# Shaping a minibinder for a TraR/DksA family regulator

The surface this binder covers runs along one face of a target helix, across the loops that follow it, and onto a second helix. It mixes exposed leucines and alanines with charged side chains. The target is a TraR/DksA family transcriptional regulator from Rhizobacter sp., possibly just one domain of it, and the binder has 84 residues.

Target sequence: MSPLTAQQTRSLELLLIEREKQLDAEIASARDATRQRNDARLGDVTDRKEGADQDVTEEVAEAETGRDITELNAVQAARLRLGAGLYGRCLDCAEPIAYARLQAQPAASRCARCQTGHEEKLGQQR

Starting binder: SEDELERAEEKVRERLLANKDIVKVEATRRGGYITFRVTYKGDDGNDIFYLLLRREDGKIRLLSLDADDDYARRLARSINRELQ

Here is the predicted structure of the unmutated complex.
């Protein structure tokens, strides 16, 4: 049984749907901008300074897109958990995730304690 | 089809259990998708992750229910390639 009321679950589902829509649009926009920069470089020979500025812009855009893709994966996984009846409980310890935490981070899969432990493990696996 | 999903379930179970670190695989069927609760050996005892198998856009796909579990995501991705 879900640790959330039906109203709480619906509210969080709407947040996930809206965030997914935003991320899809931002990723699509970033890919269009990359194509436009590539077309400009191929269509016109620009001076080296202008090409170097575009390379830095491209590197920043790729980093921003990578973060968006990572969050999109988390949002999509959270929606899968909703459909499977697993949303709202920590995947590590099975305890309810605080509603306030889910309001702030609807894609959270772990309670705050287990999230801290997970992040420590990732740092050690380096 | 249900036969396609059932064949995929057996292949997923086979591939998971071929991994020496995986201890147990418990599958639950729910209306057109299958959830796997996977128990594996961790450093300090057994640990658990979840995968979901469903038809998506005409393909059978295996998905991790935890985007922050890199092991589960990589394993799902590897098995997905074999399901195609």
């Amino acid at each position: 049984m879900s640790p959330l009321t039906a109203q709480q679950t619906r509210s969080l589902e709407l947040l996930l749907i809206e965030r997914e829509k935003q991320l899809d649009a931002e990723i699509a926009s970033a890919r269009d901008a990359t194509r436009q920069r590539n077309d400009a470089r191929l269509g016109d020979v620009t001076d080296r300074k202008e090409g170097a500025d575009q390379d830095v812009t491209e590197e920043v855009a790729e980093a921003e897109t990578g973060r968006d893709i990572t969050e999109l994966n988390a949002v999509q996984a959270a929606r899968l958990r909703l459909g499977a009846g697993l949303y709202g409980r920590c995947l590590d310890c099975a305890e309810p995730i605080a509603y306030a935490r889910l309001q702030a981070q609807p894609a959270a899969s772990r309670c705050a304690r287990c999230q801290t432990g997970h992040e420590e493990k990732l740092g050690q696996q380096r | 089809s249900e036969d396609e999903l059932e064949r995929a379930e057996e292949k997923v179970r086979e591939r998971l259990l071929a991994n020496k670190d995986i201890v147990k695989v418990e599958a639950t069927r729910r209306g057109g998708y299958i959830t796997f609760r996977v128990t594996y050996k961790g450093d300090d005892g057994n640990d658990i992750f979840y995968l979901l198998l469903r038809r998506e856009d005409g393909k059978i796909r295996l998905l991790s229910l935890d985007a922050d579990d890199d092991y589960a995501r990589r394993l799902a991705r590897s098995i997905n390639r074999e399901l195609q």

Nothing here is measured: the structures and binding effects are all computed predictions. Each variant is built on, and compared with, the best design so far, which I call the template. Swaps always refer to binder residues.

## The fourth strand and the loop after it

We begin with Ala67Tyr + Asp68Thr, in the binder's loop. Ala67 rests against the target's Asn73 and Ala74, and the backbone of Asp68 hydrogen-bonds to target His118. The predicted effect is much weaker binding, so the template stays. Tyr67 keeps only Asn73, Thr68 loses the hydrogen bond, and the binder shifts, taking its Tyr50 off target Leu86. The ring may be too bulky, though either swap could be responsible.

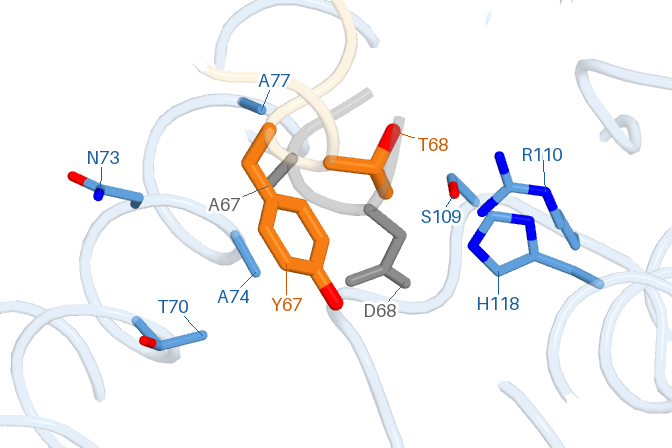
Ala67Tyr + Asp68Thr near target Asn73, Ala74 and His118, with old side chains gray, new ones orange and target residues blue. Throughout, dashed lines are the polar contacts of just the one model drawn; the text goes by what most predictions agree on, which may be fewer bonds.

Ser64Tyr changes a fourth-strand residue that just grazes the target's Ala77 and Leu80. Against the target, this form is predicted to perform far worse than the template. It finds no dependable binding position, perhaps because a ring cannot fit where serine does.

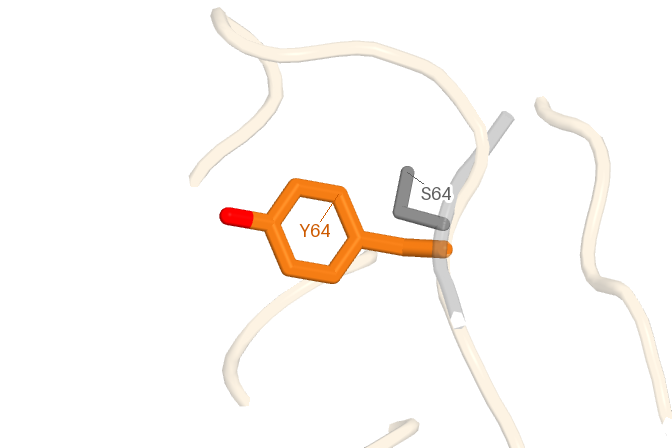
Ser64Tyr, with no target residue near enough to draw.

Next door is Leu65Met. The leucine lies against target Leu80 and Arg81, and its backbone hydrogen-bonds to that arginine. The swap is expected to make little difference to binding, and we keep leucine. Methionine preserves those contacts and also reaches target Ala84 and Leu86, so a flexible hydrophobic chain seems to fit without adding much.

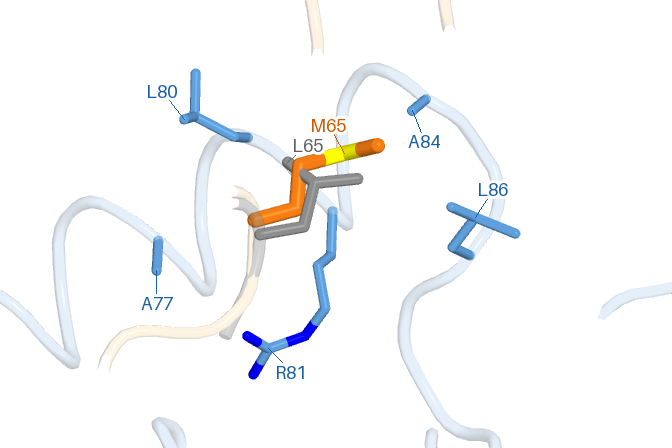
Leu65Met among target Leu80, Arg81, Ala84 and Leu86.

## The sheet and loop around the target's leucines

Tyr33His, on the second strand, replaces a ring that contacts target Ala84 and hydrogen-bonds to the backbone of target Gly83. The predicted effect is stronger binding, and this becomes the template. His33 only brushes those residues, but the binder's Leu52 now meets target Leu80. The smaller ring may let the sheet settle closer, which could outweigh the lost hydrogen bond.

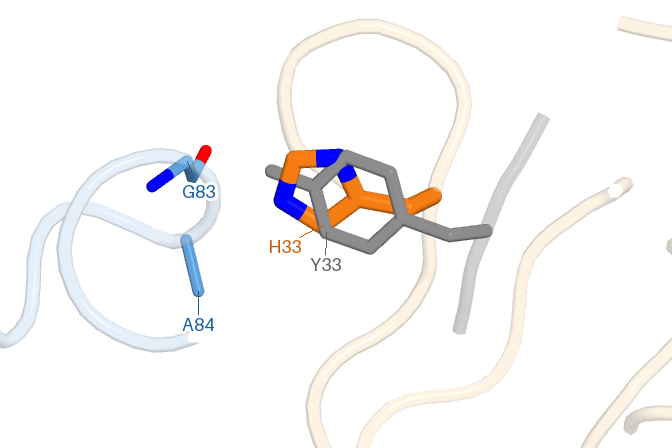
Tyr33His beside target Gly83 and Ala84.

Leu65Ile + Asp66Ser alters both the contact with target Leu80 and Arg81 and the neighboring aspartate, which leans on target Leu91 and forms a salt bridge with target Arg110. This form is predicted to perform far worse than the template. Ile65 holds the leucine's contacts, but Ser66 loses both partners. The binder's Asp68 takes over Arg110 and gives up its hydrogen bond to target His118.

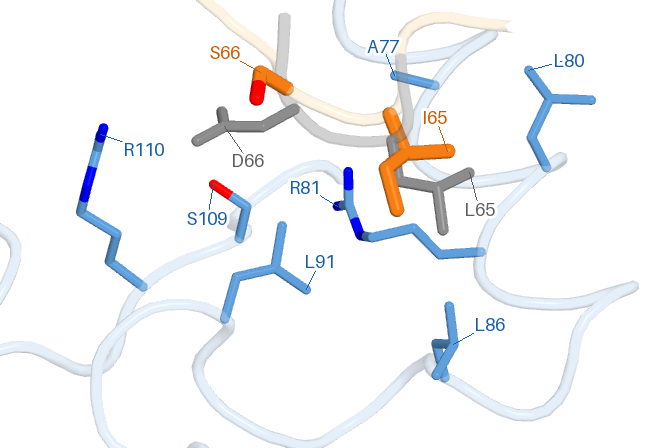
Leu65Ile + Asp66Ser near target Leu80, Arg81, Leu91 and Arg110.

Leu65Ile alone changes the same contact with target Leu80 and Arg81, leaving Asp66 in place. It is expected to impair binding, and we drop it. Here isoleucine keeps Arg81 but trades target Leu80 for Leu86. Branching next to the backbone may suit this site less well than the shape of leucine or methionine. The setback is smaller than with the pair, implying that Asp66Ser carries its own cost, plausibly because serine cannot balance the charge of target Arg110.

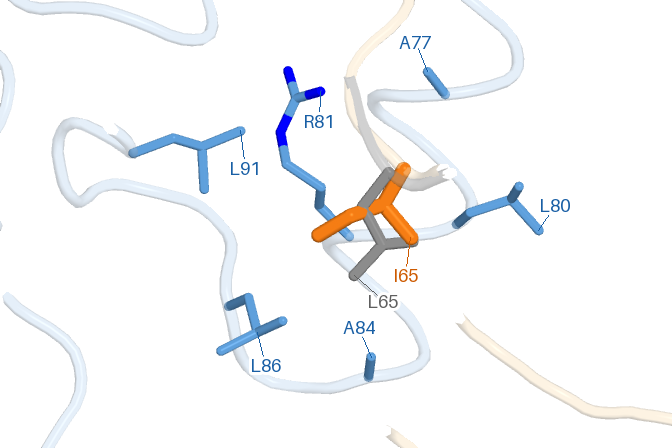
Leu65Ile among target Leu80, Arg81 and Leu86.

Arg30Phe + Thr35Trp + Tyr50Leu spans three strands. Arg30 skims target Ala84 and Gly85, Thr35 skims Ala84 and Leu86, and Tyr50 covers Leu86 and Leu91. The computed effect is much weaker binding, so none is kept. No reliable complex emerges. Crowding at 35 or loss of the ring at 50 could explain it, but I cannot separate the swaps.

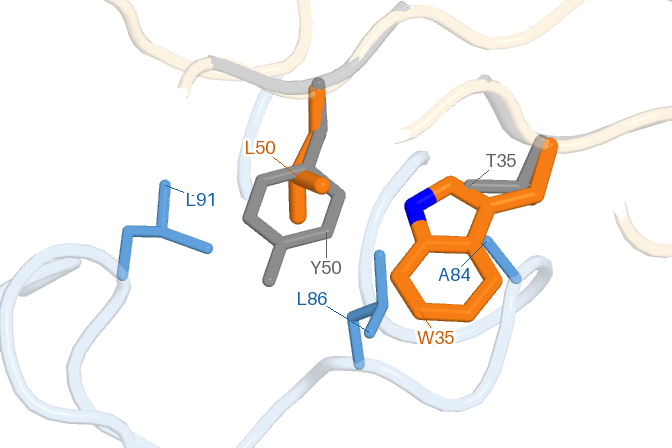
Tyr50Leu and Thr35Trp, laid onto the earlier design's pose, near target Ala84, Leu86 and Leu91.

In Arg30Leu + His33Phe + Asp66Ser, the first two residues lightly touch the target around Ala84, while Asp66 engages target Leu91 and Arg110. The computed performance is far below the template's, and again the binder has no convincing placement. Removing Asp66 is a reasonable suspect given the earlier comparison, though the other swaps may contribute.

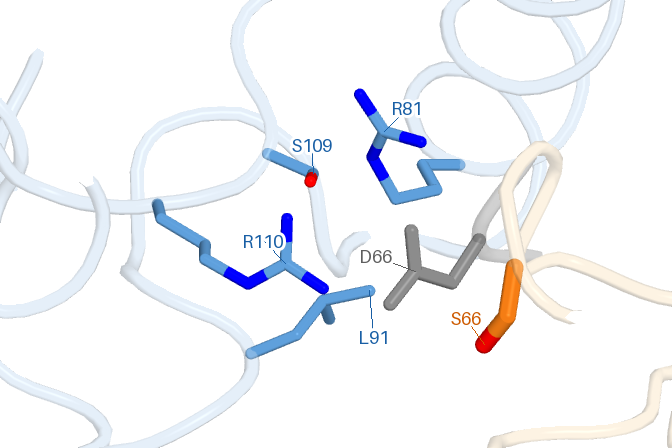
Asp66Ser near target Leu91, Ser109 and Arg110.

Tyr50Trp + Ala72Gly changes the third-strand ring over target Leu86 and Leu91, plus a second-helix alanine with no regular target partner. The pair is predicted to improve binding, and both enter the template. Trp50 keeps the two leucines and adds a hydrogen bond to the backbone of target Leu91. The binder's Thr35 now contacts target Leu86, although its Asp47 sits near the like-charged target Asp92. An indole offers a broad nonpolar face and an NH donor, making it the likelier contributor, but the swaps are not tested apart.

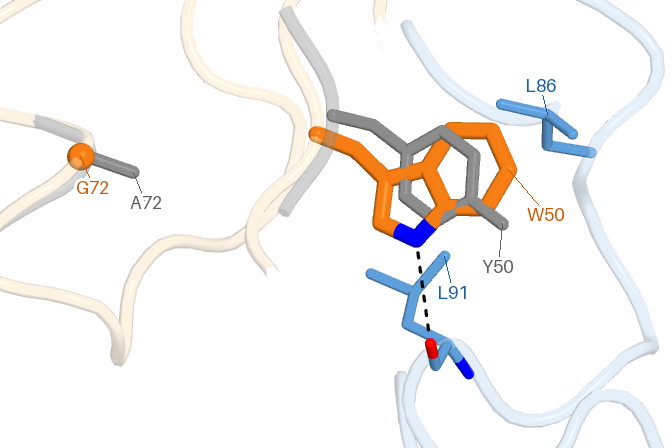
Tyr50Trp + Ala72Gly, with target Leu86 and Leu91.

Thr35Val + Leu65Gly + Asp68Tyr alters residues lying against target Leu86, Leu80 and Arg81, and His118, respectively. The expected effect is much weaker binding, and the template stands. The variant cannot be placed with any certainty. Glycine removes the whole hydrophobic side chain at 65, a plausible cause, though not an isolated one.

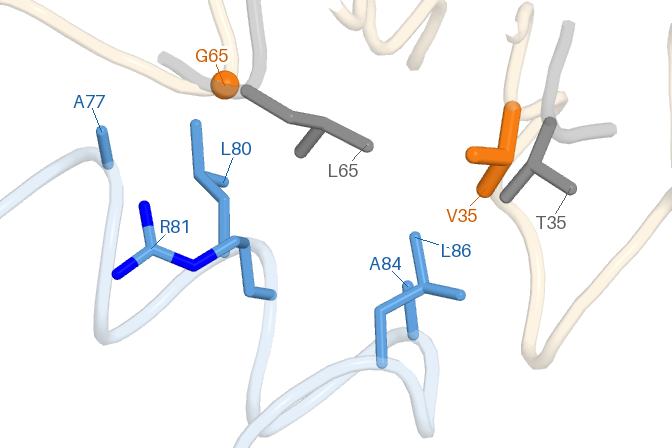
Leu65Gly and Thr35Val near target Leu80, Arg81 and Leu86.

## The periphery and the fourth strand

Asp21Glu lengthens a loop residue that makes no lasting target contact. This form is predicted to perform on a par with the template and is not kept. Glu21 also stays clear, yet the binder shifts. Its Arg37 and Trp50 gain polar contacts with target Asp92, its Thr35 leaves target Leu86, and its Asp47 moves off target Asp92 and Lys121 to hydrogen-bond with His118. Gains and losses may cancel, but the contacts do not explain why it moves.

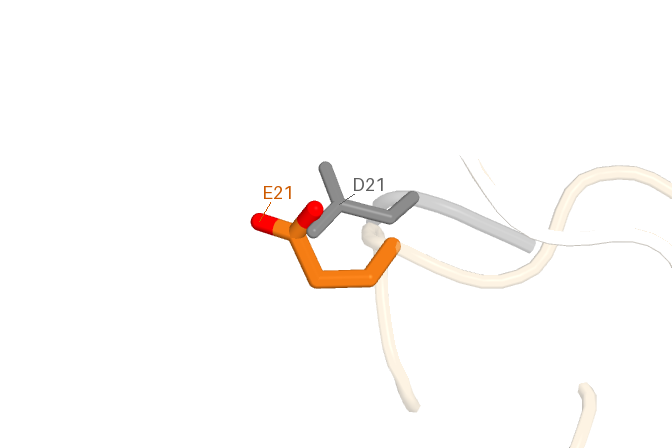
Asp21Glu, with the old binder laid onto the new pose and no target residue within drawing range.

In Arg30Asn + Leu63Ser + Asp70Pro, only Leu63 starts with a steady partner, target Leu80. The combination is predicted to improve binding, and all three swaps join the template. Asn30 stays clear and Ser63 only brushes Leu80, while Pro70 gains a contact with target Leu122. Proline often suits the start of a helix, and here it offers a nonpolar ring to a leucine, but the credit belongs to the set.

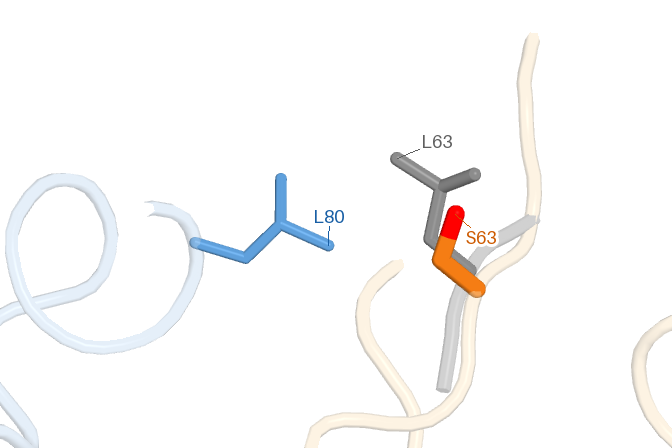
Leu63Ser beside target Leu80.

Arg61Val changes a fourth-strand residue that does not engage the target. The predicted effect is that binding gets neither stronger nor weaker, so arginine stays. Valine finds no partner either, consistent with a position outside the interface.

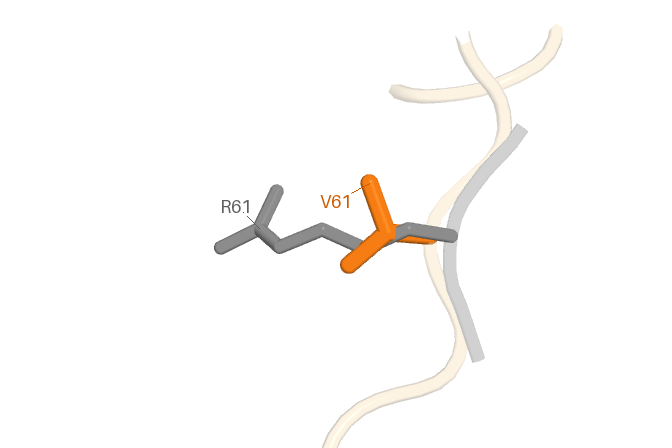
Arg61Val, with no target residue close enough to show.

Ser64Pro + Tyr71Arg replaces the serine grazing target Ala77 and Leu80 and a helix tyrosine with no settled target contact. This form is predicted to perform worse than the template. The new residues touch much the same as the old, but the binder's Asp66 loses target Leu91 and its Asp68 loses the hydrogen bond to target His118. Proline may distort the strand leading into that loop, or losing the tyrosine may unsettle the fold.

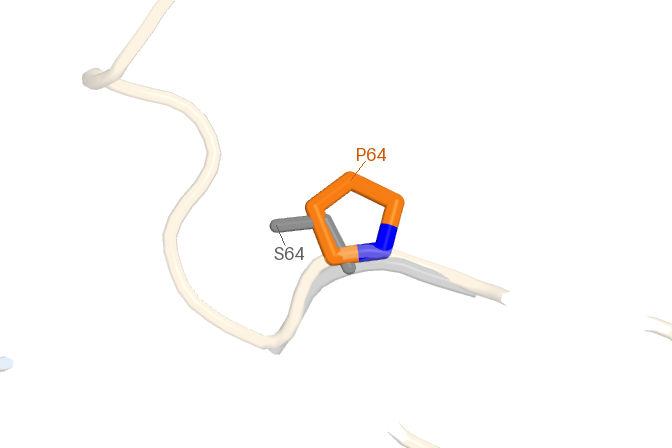
Ser64Pro, without any target residue in drawing range.

## The third strand and its neighbors

Asp3Pro + Leu52Val pairs a first-helix residue away from the interface with the leucine against target Leu80. It is expected to leave binding about the same and is not adopted. Val52 still reaches Leu80, now joined by the binder's Arg54, while binder Asn30 and His33 gain contacts with target Ala84 and Gly83. A smaller hydrophobic residue seems adequate at 52, perhaps because its neighbors compensate.

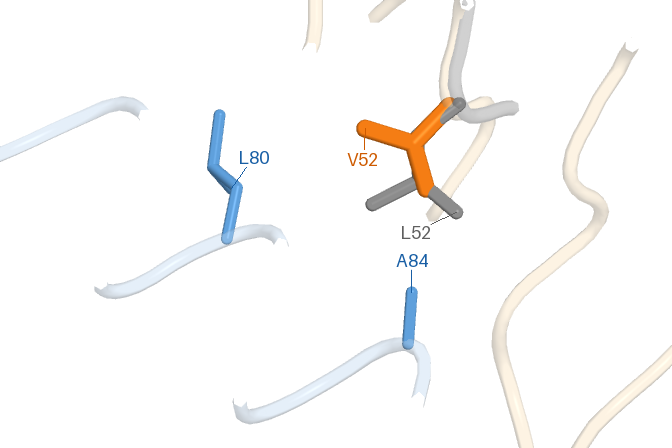
Leu52Val near target Leu80 and Ala84.

Thr35Val + Ile48Pro + Arg54His changes three residues that now make only glancing contact, near target Leu86, Leu91 and Leu80 respectively. The computed effect on binding is negligible, and the template is unchanged. Val35 settles against Leu86, Pro48 loses touch, and His54 remains marginal. Valine's fit here suggests it was not the main trouble when combined with Leu65Gly and Asp68Tyr.

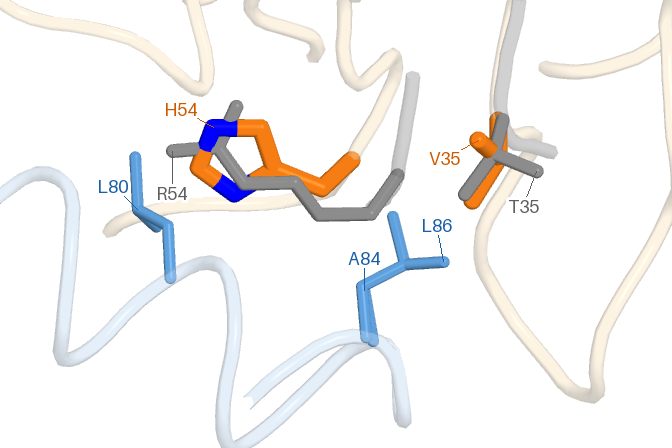
Thr35Val and Arg54His near target Leu80, Ala84 and Leu86.

## Where the loop meets the second helix

Ala67Phe + Arg73Met replaces the alanine against target Asn73 and Ala74 and a binder arginine that skims the same asparagine. This form is predicted to perform worse than the template. Phe67 keeps only Ala74 and Met73 loses touch, although the binder's Asp68 gains a hydrogen bond to target Gln115. As with tyrosine, a ring at 67 holds just part of alanine's footprint, suggesting a tight space, though neither ring is tested alone.

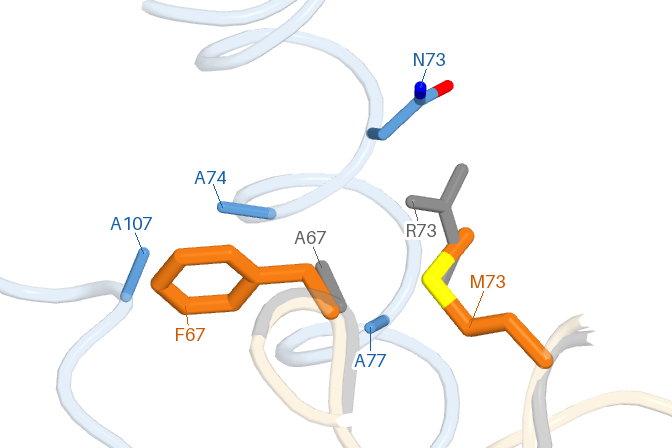
Ala67Phe + Arg73Met near target Asn73, Ala74 and Ala77.

In Asp47Asn + Asp68Pro + Arg73Gln, Asp47 starts salt-bridged to target Lys121 and close to target Asp92, Asp68 has its backbone bond to target His118, and Arg73 skims target Asn73. The set is expected to impair binding severely and is dropped. Asn47 removes the like-charge pairing but reduces the salt bridge to a hydrogen bond and close contact. Pro68 loses the bond to His118, while Gln73 remains marginal. Either loss could matter, as could proline's constraint on the loop.

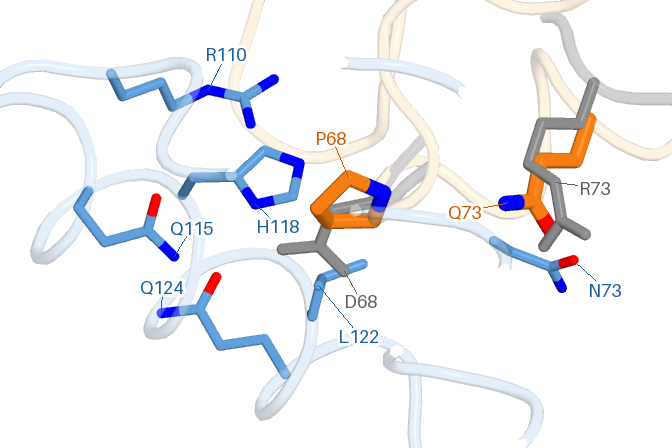
Asp68Pro + Arg73Gln near target Asn73, Arg110 and His118.

## What this target wants

The best design carries Arg30Asn + Tyr33His + Tyr50Trp + Leu63Ser + Asp70Pro + Ala72Gly. It is predicted to bind far better than the starting design, with a confidently modelled interface.

Final binder: SEDELERAEEKVRERLLANKDIVKVEATRNGGHITFRVTYKGDDGNDIFWLLLRREDGKIRLSSLDADDPYGRRLARSINRELQ

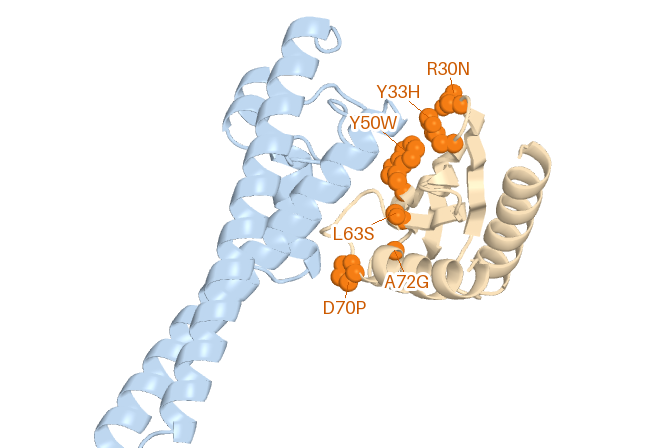
The final complex, target pale blue and binder pale orange, with side chains that differ from the start as orange spheres.

The predictions favor a hydrophobic center: tryptophan at binder position 50 over target Leu86 and Leu91, leucine or methionine at 65 against target Leu80 and Arg81, and leucine or valine at 52 against Leu80. At the edges they favor histidine over tyrosine at 33, beside target Ala84, and a set of swaps that puts proline at 70 against target Leu122.

Around that center, the favored designs keep Asp66 paired with target Arg110 and Ser109, Asp47 with target Lys121, and the backbone of Asp68 with target His118. The evidence is clearest for Asp66, since the other two are changed only in combinations.

The predictions argue for keeping binder positions 64 and 67 small, and for avoiding aromatic rings there, isoleucine or glycine at 65, serine at 66, and proline at 64 or 68. Of those warnings, only tyrosine at 64 and isoleucine at 65 rest on single swaps.